# Nanobody variants against a bacterial DinB-like domain-containing protein

The target is a DinB-like domain-containing protein from Bacteria, and the binder is a nanobody; residues are numbered sequentially along each chain.

Target sequence: MQRTLLLDMLAQNELTCSFALNRITAENSRLRLTETSASVGFIYRHLAETMLLFGTFFGIPTNVQNTTMGRTDEGAVYDLAESHQLLADGYAQFRKLVETTPDDAWLQPIDTPFFGTVSWGRLFGHVLFHNAHHTGQIAMALAHGTELR

Starting nanobody sequence: DVQLVESGGGLVHPGGSLRLSCAASGRTSSIAVMGWFRQAPGKDREFVAAIDWQLGFPYYADSVQGRFTISRDNDKNSVYLQMNSLKPEDTAVYYCAAILTRPRTRRPEYYNYWGRGTQVTVSS

No laboratory assay stands behind this page: the structures, and every effect on binding, are a model's predictions.

1. The first variant combined two swaps, Phe57Trp in CDR2 and Thr101Asn in CDR3. The binder's Phe57 lay against the target's Met69, Pro113 and Phe114, while Thr101 had no lasting contact with the target. The pair was far inferior by the score to the starting design, which remained the best design so far. The model found no reliable placement for either new residue, so there were no new contacts to read. Because the swaps came together, the result could not be pinned on one of them.

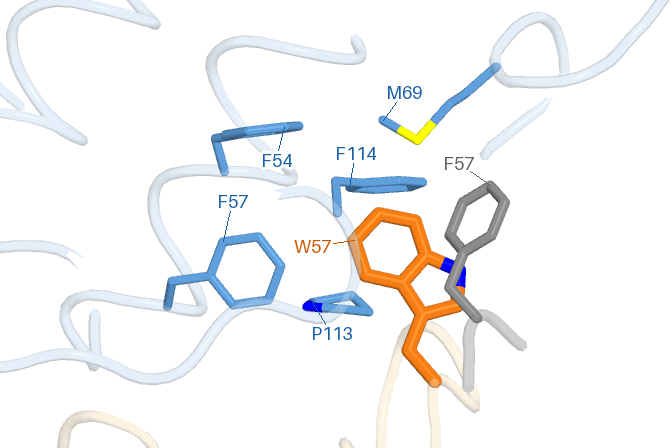
Close-up of Phe57Trp, with the old side chain in gray, the new one in orange and the target's Phe54, Phe57, Met69, Pro113 and Phe114 in blue. Only one of the repeated predictions is pictured each time, with dashes for its possible hydrogen bonds; the description keeps to bonds found in a majority of the models.

2. Next came a single CDR3 swap, Pro103Tyr. The binder's Pro103 touched the target's Ile110 and Trp120, and its backbone hydrogen-bonded to the backbone of the target's Asp111. By the score this variant was far inferior, and Pro103 was kept. No dependable position emerged for Tyr103. One inference is that the much larger tyrosine was not accommodated by the rest of the loop as it stood.

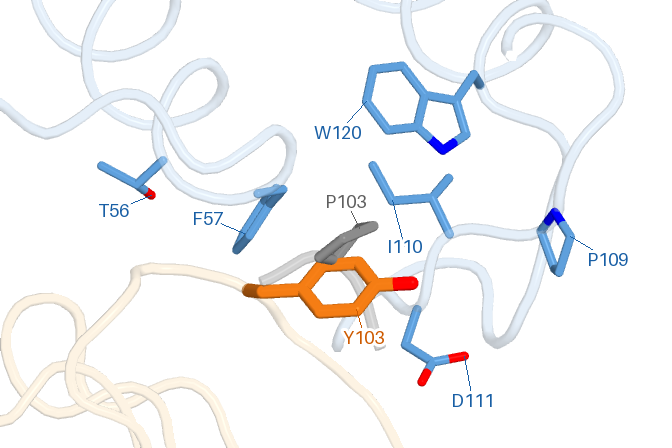
Close-up of Pro103Tyr, laid onto the earlier design's pose, with the target's Thr56, Phe57, Pro109, Ile110, Asp111 and Trp120.

3. Three CDR3 swaps were then made together: Arg102Pro, Pro103Tyr and Thr105Val. The binder's Arg102 side chain hydrogen-bonded to the target's Thr56, at both its backbone and its side chain, and also lay against Phe57. Pro103 had the contacts described above, and the backbone of Thr105 hydrogen-bonded to the target's Asp111. The score placed the triple variant as superior, so all three swaps were carried forward. Pro102 now rested on the target's Phe57 and Gly59. Tyr103 contacted Phe58 and Trp120, its side chain hydrogen-bonded to the backbone of Phe58, and the backbone pairing with Asp111 survived. Val105 kept its backbone hydrogen bond. The likely gain was an aromatic, hydrogen-bonding side chain beside Phe58 and Trp120, though the separate shares of the three swaps are unknown.

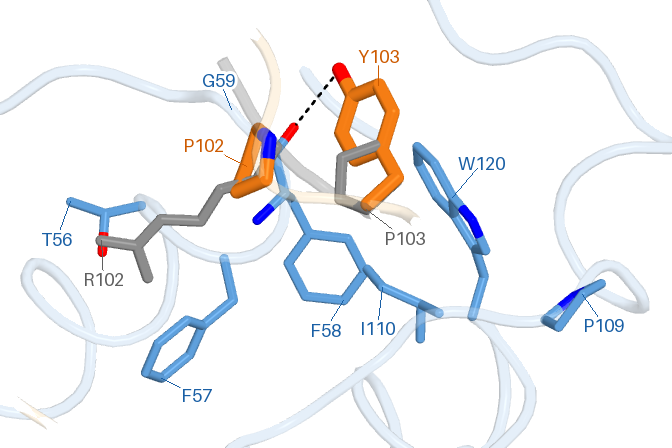
Close-up of Arg102Pro and Pro103Tyr, with the target's Thr56, Phe57, Phe58, Gly59, Pro109, Ile110 and Trp120.

4. Phe57Lys put a positive charge in CDR2. In the best design so far, the binder's Phe57 sat among the target's Phe57, Met69, Pro113 and Phe114. The lysine variant was far inferior by the score, and Phe57 stayed. The model could not place Lys57 with confidence. A charged, non-aromatic chain probably suited this largely hydrophobic surface poorly.

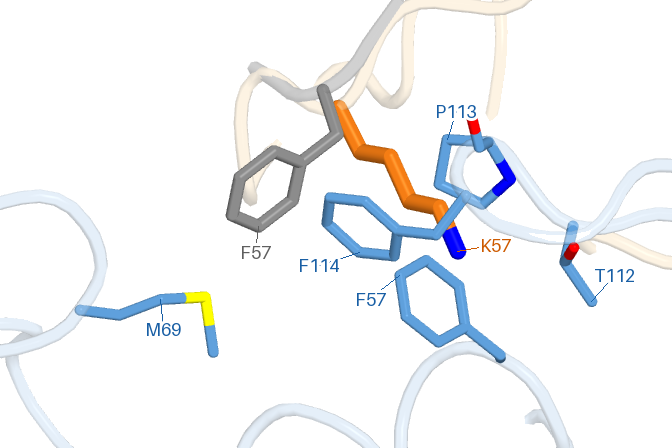
Close-up of Phe57Lys, laid onto the earlier design's pose, with the target's Phe57, Met69, Thr112, Pro113 and Phe114.

5. Another double variant paired Phe57Leu with Pro102Asp. The binder's Phe57 made the hydrophobic contacts just listed, and its Pro102 touched the target's Phe57 and Gly59. Far inferior by the score, the pair was dropped. Neither Leu57 nor Asp102 gained a trustworthy position. Losing the aromatic ring or adding a negative charge beside Phe57 could each have hurt, and the pairing leaves the two unseparated.

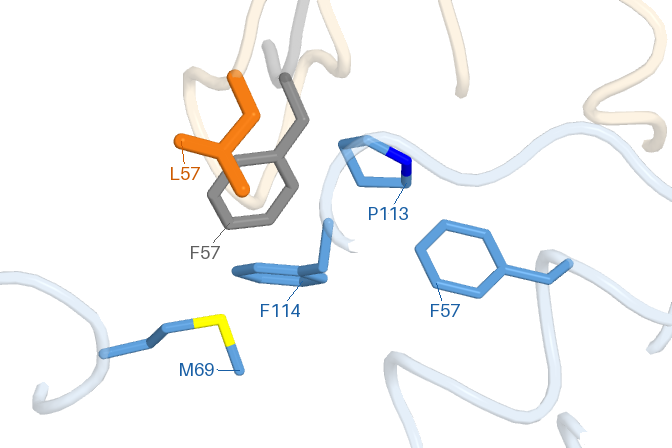
Close-up of Phe57Leu, with the target's Phe57, Met69, Pro113 and Phe114.

6. Tyr59Phe removed a single hydroxyl group from CDR2. The binder's Tyr59 lay against the target's Asp111, Thr112 and Pro113. Small as the swap was, the variant was far inferior by the score, and Tyr59 was retained. Phe59 kept all three neighbors, so the listed contacts do not explain the drop. The lost hydroxyl, the only chemical difference, may have mattered through its polarity.

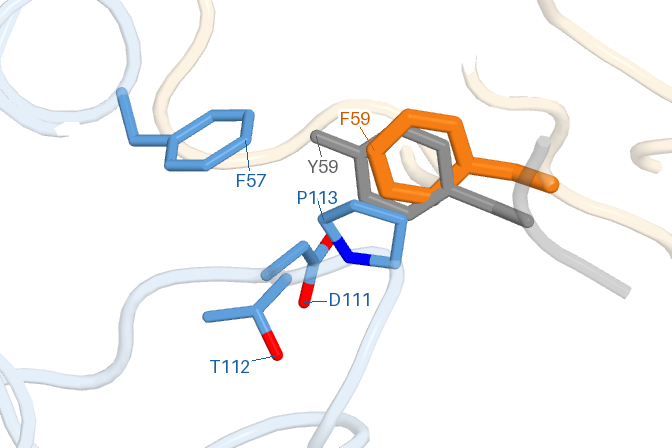
Close-up of Tyr59Phe, with the target's Phe57, Asp111, Thr112 and Pro113.

7. Arg104Leu exchanged a positive CDR3 residue for a hydrophobic one. The binder's Arg104 rested on the target's Pro109 and formed a salt bridge with Asp111. The score again judged the variant far inferior, and Arg104 remained. No confident placement was available for Leu104. The simplest inference is the loss of charge: leucine cannot form a salt bridge with Asp111.

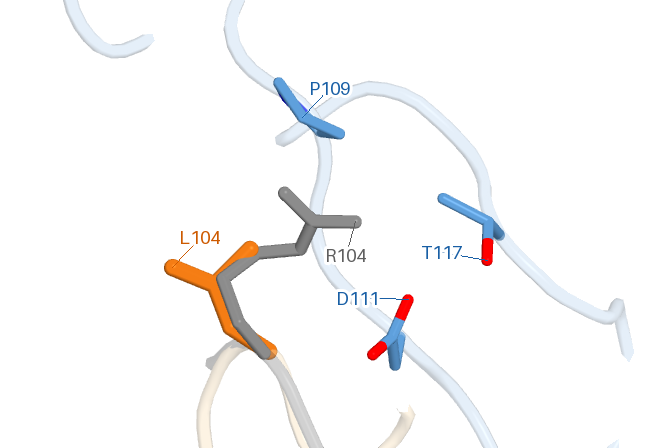
Close-up of Arg104Leu, laid onto the earlier design's pose, with the target's Pro109, Asp111 and Thr117.

8. Tyr59Arg offered a positive charge at a position where the binder's Tyr59 already touched the target's Asp111, along with Thr112 and Pro113. It was far inferior by the score and was not carried forward. The model gave Arg59 no dependable contacts. Any attraction to Asp111 apparently did not make up for the missing aromatic ring.

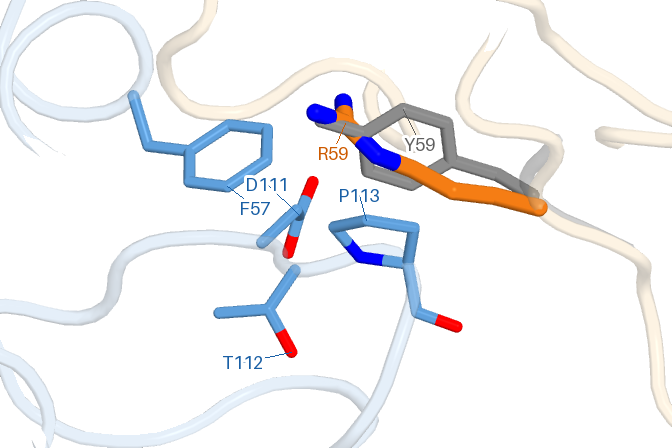
Close-up of Tyr59Arg, laid onto the earlier design's pose, with the target's Phe57, Asp111, Thr112 and Pro113.

9. Two CDR2 swaps, Leu55Phe and Tyr59Lys, were made together. The binder's Leu55 contacted the target's Leu53, and Tyr59 had its usual neighbors, Asp111, Thr112 and Pro113. This variant, too, was far inferior by the score, leaving both original residues in place. Neither Phe55 nor Lys59 could be positioned reliably. Lysine lacks tyrosine's aromatic ring, which may have contributed, but the part played by Phe55 cannot be separated out.

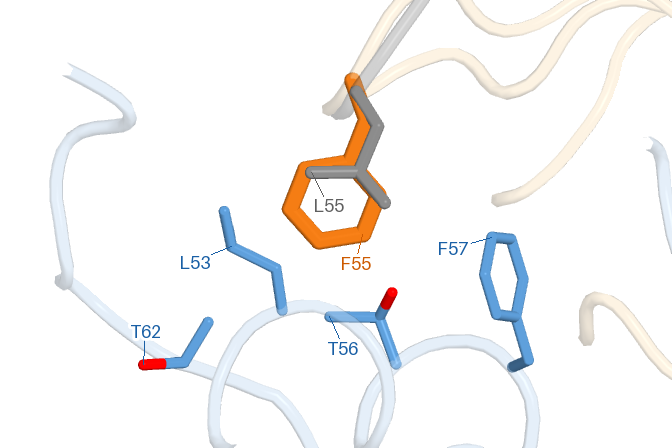
Close-up of Leu55Phe, laid onto the earlier design's pose, with the target's Leu53, Thr56, Phe57 and Thr62.

10. With Tyr59Val, a small hydrophobic residue replaced the tyrosine that touched the target's Asp111, Thr112 and Pro113. The outcome was far inferior by the score, and the swap was discarded. Val59 had no trustworthy pose. Valine has neither an aromatic ring nor a hydroxyl, and the absence of both is a reasonable explanation.

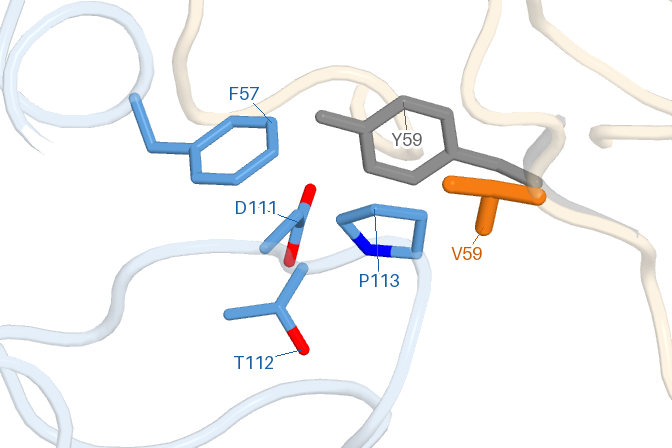
Close-up of Tyr59Val, laid onto the earlier design's pose, with the target's Phe57, Asp111, Thr112 and Pro113.

11. Tyr59Pro tested a compact, rigid residue against the same three target neighbors. By the score it was far inferior, so Tyr59 stayed once more. The modeled position of Pro59 was too uncertain to yield contacts. Proline, like valine, offers no aromatic surface and no polar side-chain group.

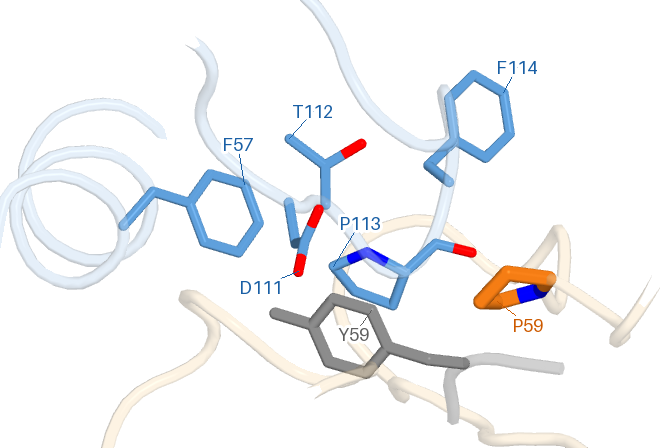
Close-up of Tyr59Pro, with the target's Phe57, Asp111, Thr112, Pro113 and Phe114.

12. Tyr59Gln was combined with Arg104Met. The binder's Tyr59 touched Asp111, Thr112 and Pro113 of the target, while Arg104 lay on Pro109 and held its salt bridge with Asp111. The double variant proved far inferior by the score, and neither swap was kept. No new contacts could be assigned to Gln59 or Met104. Methionine's lack of charge rules out the salt bridge, and glutamine is polar but not aromatic; either loss could have contributed.

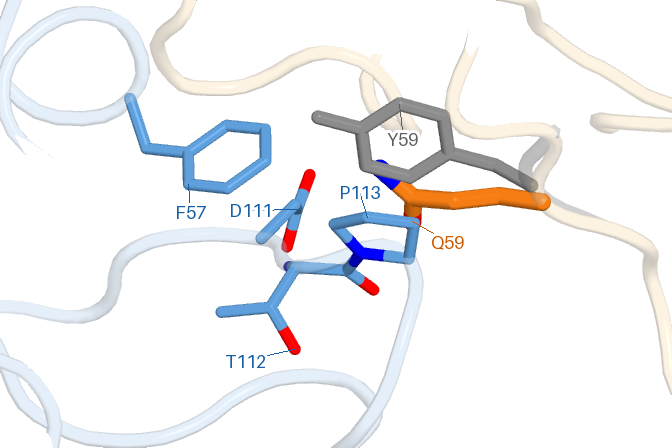
Close-up of Tyr59Gln, laid onto the earlier design's pose, with the target's Phe57, Asp111, Thr112 and Pro113.

13. Pro102Trp placed a large aromatic residue in CDR3, where the binder's Pro102 rested on the target's Phe57 and Gly59. It was far inferior by the score, and Pro102 was retained. Trp102 did not settle into a confident position. Its large, rigid ring system may have been hard to fit here.

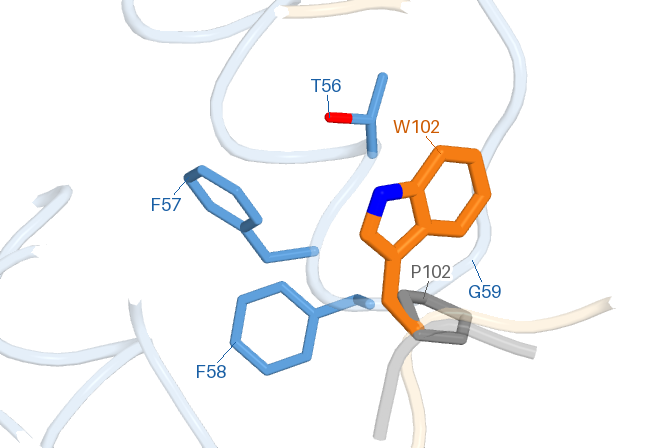
Close-up of Pro102Trp, laid onto the earlier design's pose, with the target's Thr56, Phe57, Phe58 and Gly59.

14. Pro58Arg in CDR2 was joined by Thr101Asn in CDR3. The binder's Pro58 only grazed the target's Pro113, and Thr101 had no lasting contact. This pair was superior by the score, and both swaps were carried forward. Arg58 still only grazed Pro113, and Asn101 still had no steady partner. Elsewhere, the binder's Phe57 gained contact with the target's Leu53, and the side chain of Arg106 gained a hydrogen bond to the backbone of Thr112. The direct contacts of the swapped residues do not explain the improvement.

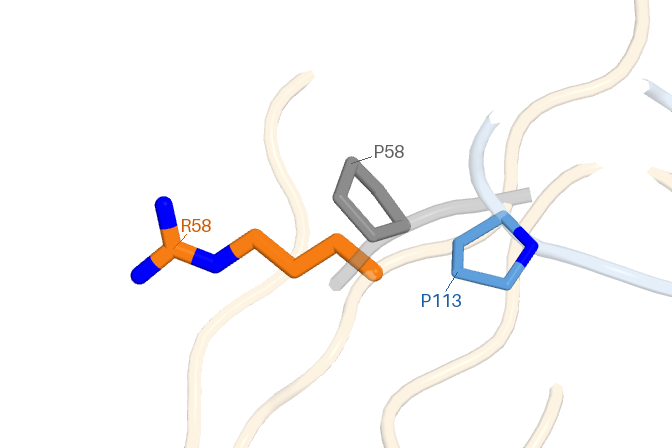
Close-up of Pro58Arg, with the target's Pro113.

15. Phe57Trp returned, now as a single swap in the updated background. The binder's Phe57 touched the target's Leu53, Phe57, Met69, Pro113 and Phe114. The variant was superior by the score, and Trp57 became part of the best design so far. It preserved all five contacts and added a hydrogen bond to Thr56, while the side chain of Tyr103 was again hydrogen-bonded to the backbone of Phe58. Tryptophan's larger aromatic surface, with a polar group able to hydrogen-bond, plausibly suited this mostly hydrophobic patch.

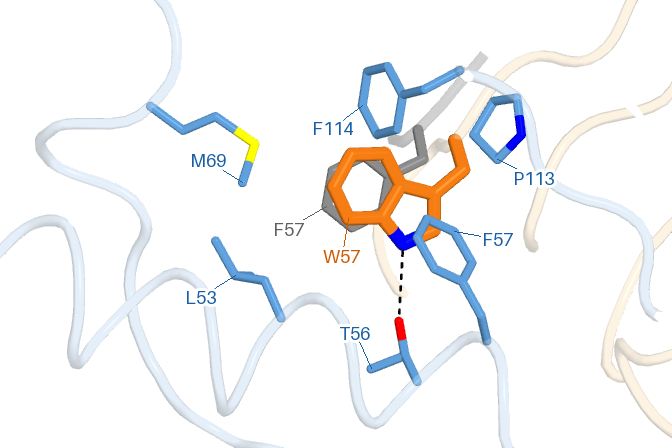
Close-up of Phe57Trp, with the target's Leu53, Thr56, Phe57, Met69, Pro113 and Phe114.

16. Three swaps followed together: Met34Val in CDR1, Leu55Asn in CDR2 and Leu100Val in CDR3. Of the original binder residues, only Leu55 had a steady target contact, with Thr56. The triple variant was far inferior by the score, and none of it was kept. Asn55 merely skimmed the target's Leu53 and Asn66, and the two valines gained nothing steady. Trp57 lost its hydrogen bond to Thr56, Pro102 its contact with Gly59, and Arg106 its hydrogen bond to the backbone of Thr112. Replacing hydrophobic Leu55 with polar asparagine may have contributed, but the other swaps could also have mattered.

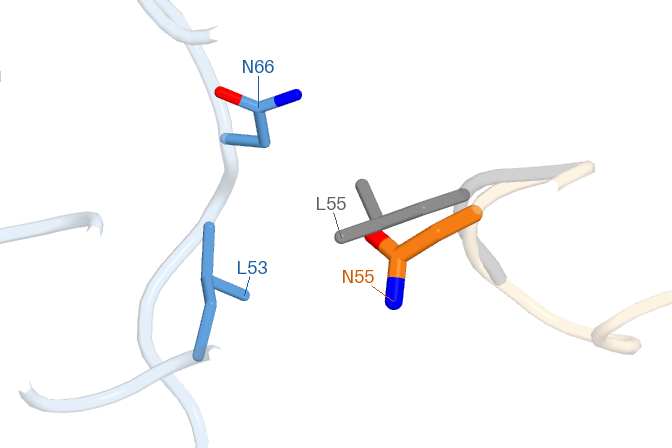
Close-up of Leu55Asn, with the old binder laid onto the new pose and the target's Leu53 and Asn66 shown.

17. The last variant joined Gln54Asn to Leu55Asn, both in CDR2. In the best design so far, the binder's Gln54 had no steady contact and Leu55 touched the target's Thr56. The pair was far inferior by the score, and both original residues stayed. Asn54 remained without a steady contact, Asn55 made only slight contact with Leu53 and Thr56, and Trp57 again lost its hydrogen bond to Thr56. The weaker contact at position 55 fits the loss of a hydrophobic side chain, although Gln54Asn was not tested apart from it.

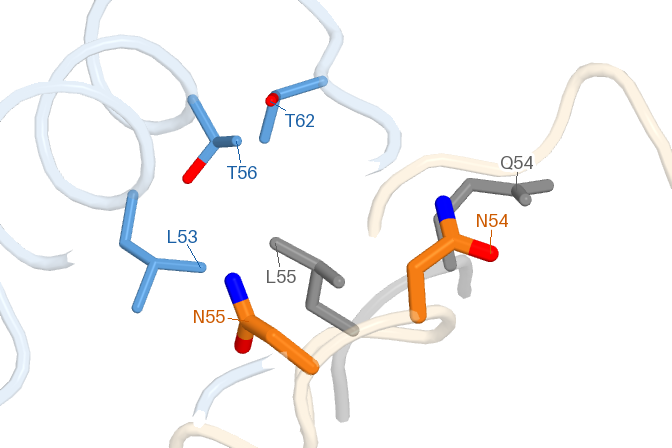
Close-up of Gln54Asn and Leu55Asn, with the target's Leu53, Thr56 and Thr62.

The best design overall was the variant from paragraph 15, far superior by the score to the starting nanobody. It carried Phe57Trp, Pro58Arg, Thr101Asn, Arg102Pro, Pro103Tyr and Thr105Val.

Final nanobody sequence: DVQLVESGGGLVHPGGSLRLSCAASGRTSSIAVMGWFRQAPGKDREFVAAIDWQLGWRYYADSVQGRFTISRDNDKNSVYLQMNSLKPEDTAVYYCAAILNPYRVRRPEYYNYWGRGTQVTVSS

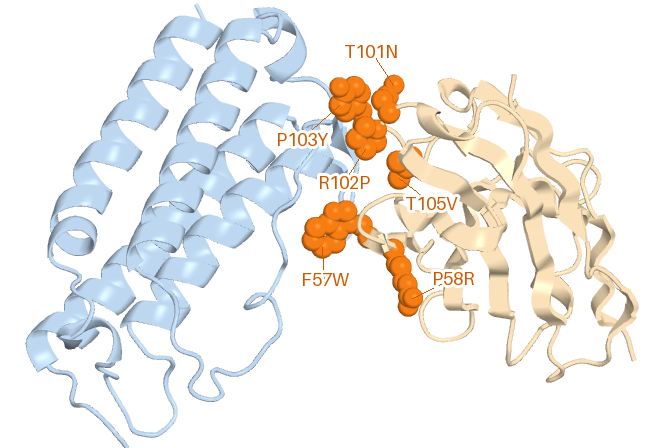
The whole final complex, with the target in pale blue, the binder in pale orange and the side chains that differ from the start as orange spheres.

**What this target wants from a binder**

The predictions favored a large aromatic residue at binder position 57, facing the target's Leu53, Phe57, Met69, Pro113 and Phe114. Tryptophan was superior to phenylalanine in the later background, yet had failed earlier alongside Thr101Asn, so its benefit seemed to depend on context. Lysine was a poor choice, and leucine also failed, though only in a pair.

Position 59 favored tyrosine, beside Thr112 and Pro113. Every replacement was far inferior, including phenylalanine, which suggests that both ring and hydroxyl matter. Position 104 favored arginine, whose charge pairs with Asp111; leucine failed alone, and methionine failed in a pair.

In CDR3, Pro102 and Tyr103 worked together with Val105. Tyr103 met Phe58 and Trp120, but had failed without its companion swaps. Tryptophan at 102 was best avoided, and aspartate there failed only in company. The backbones of residues 103, 105 and 106 also hydrogen-bonded to Asp111, so the loop's shape probably deserves protection.

Position 55 appeared to favor leucine, although asparagine and phenylalanine were tried only with other swaps. Arg58 and Asn101 came with a gain that their own contacts do not explain, and are best treated as a pair.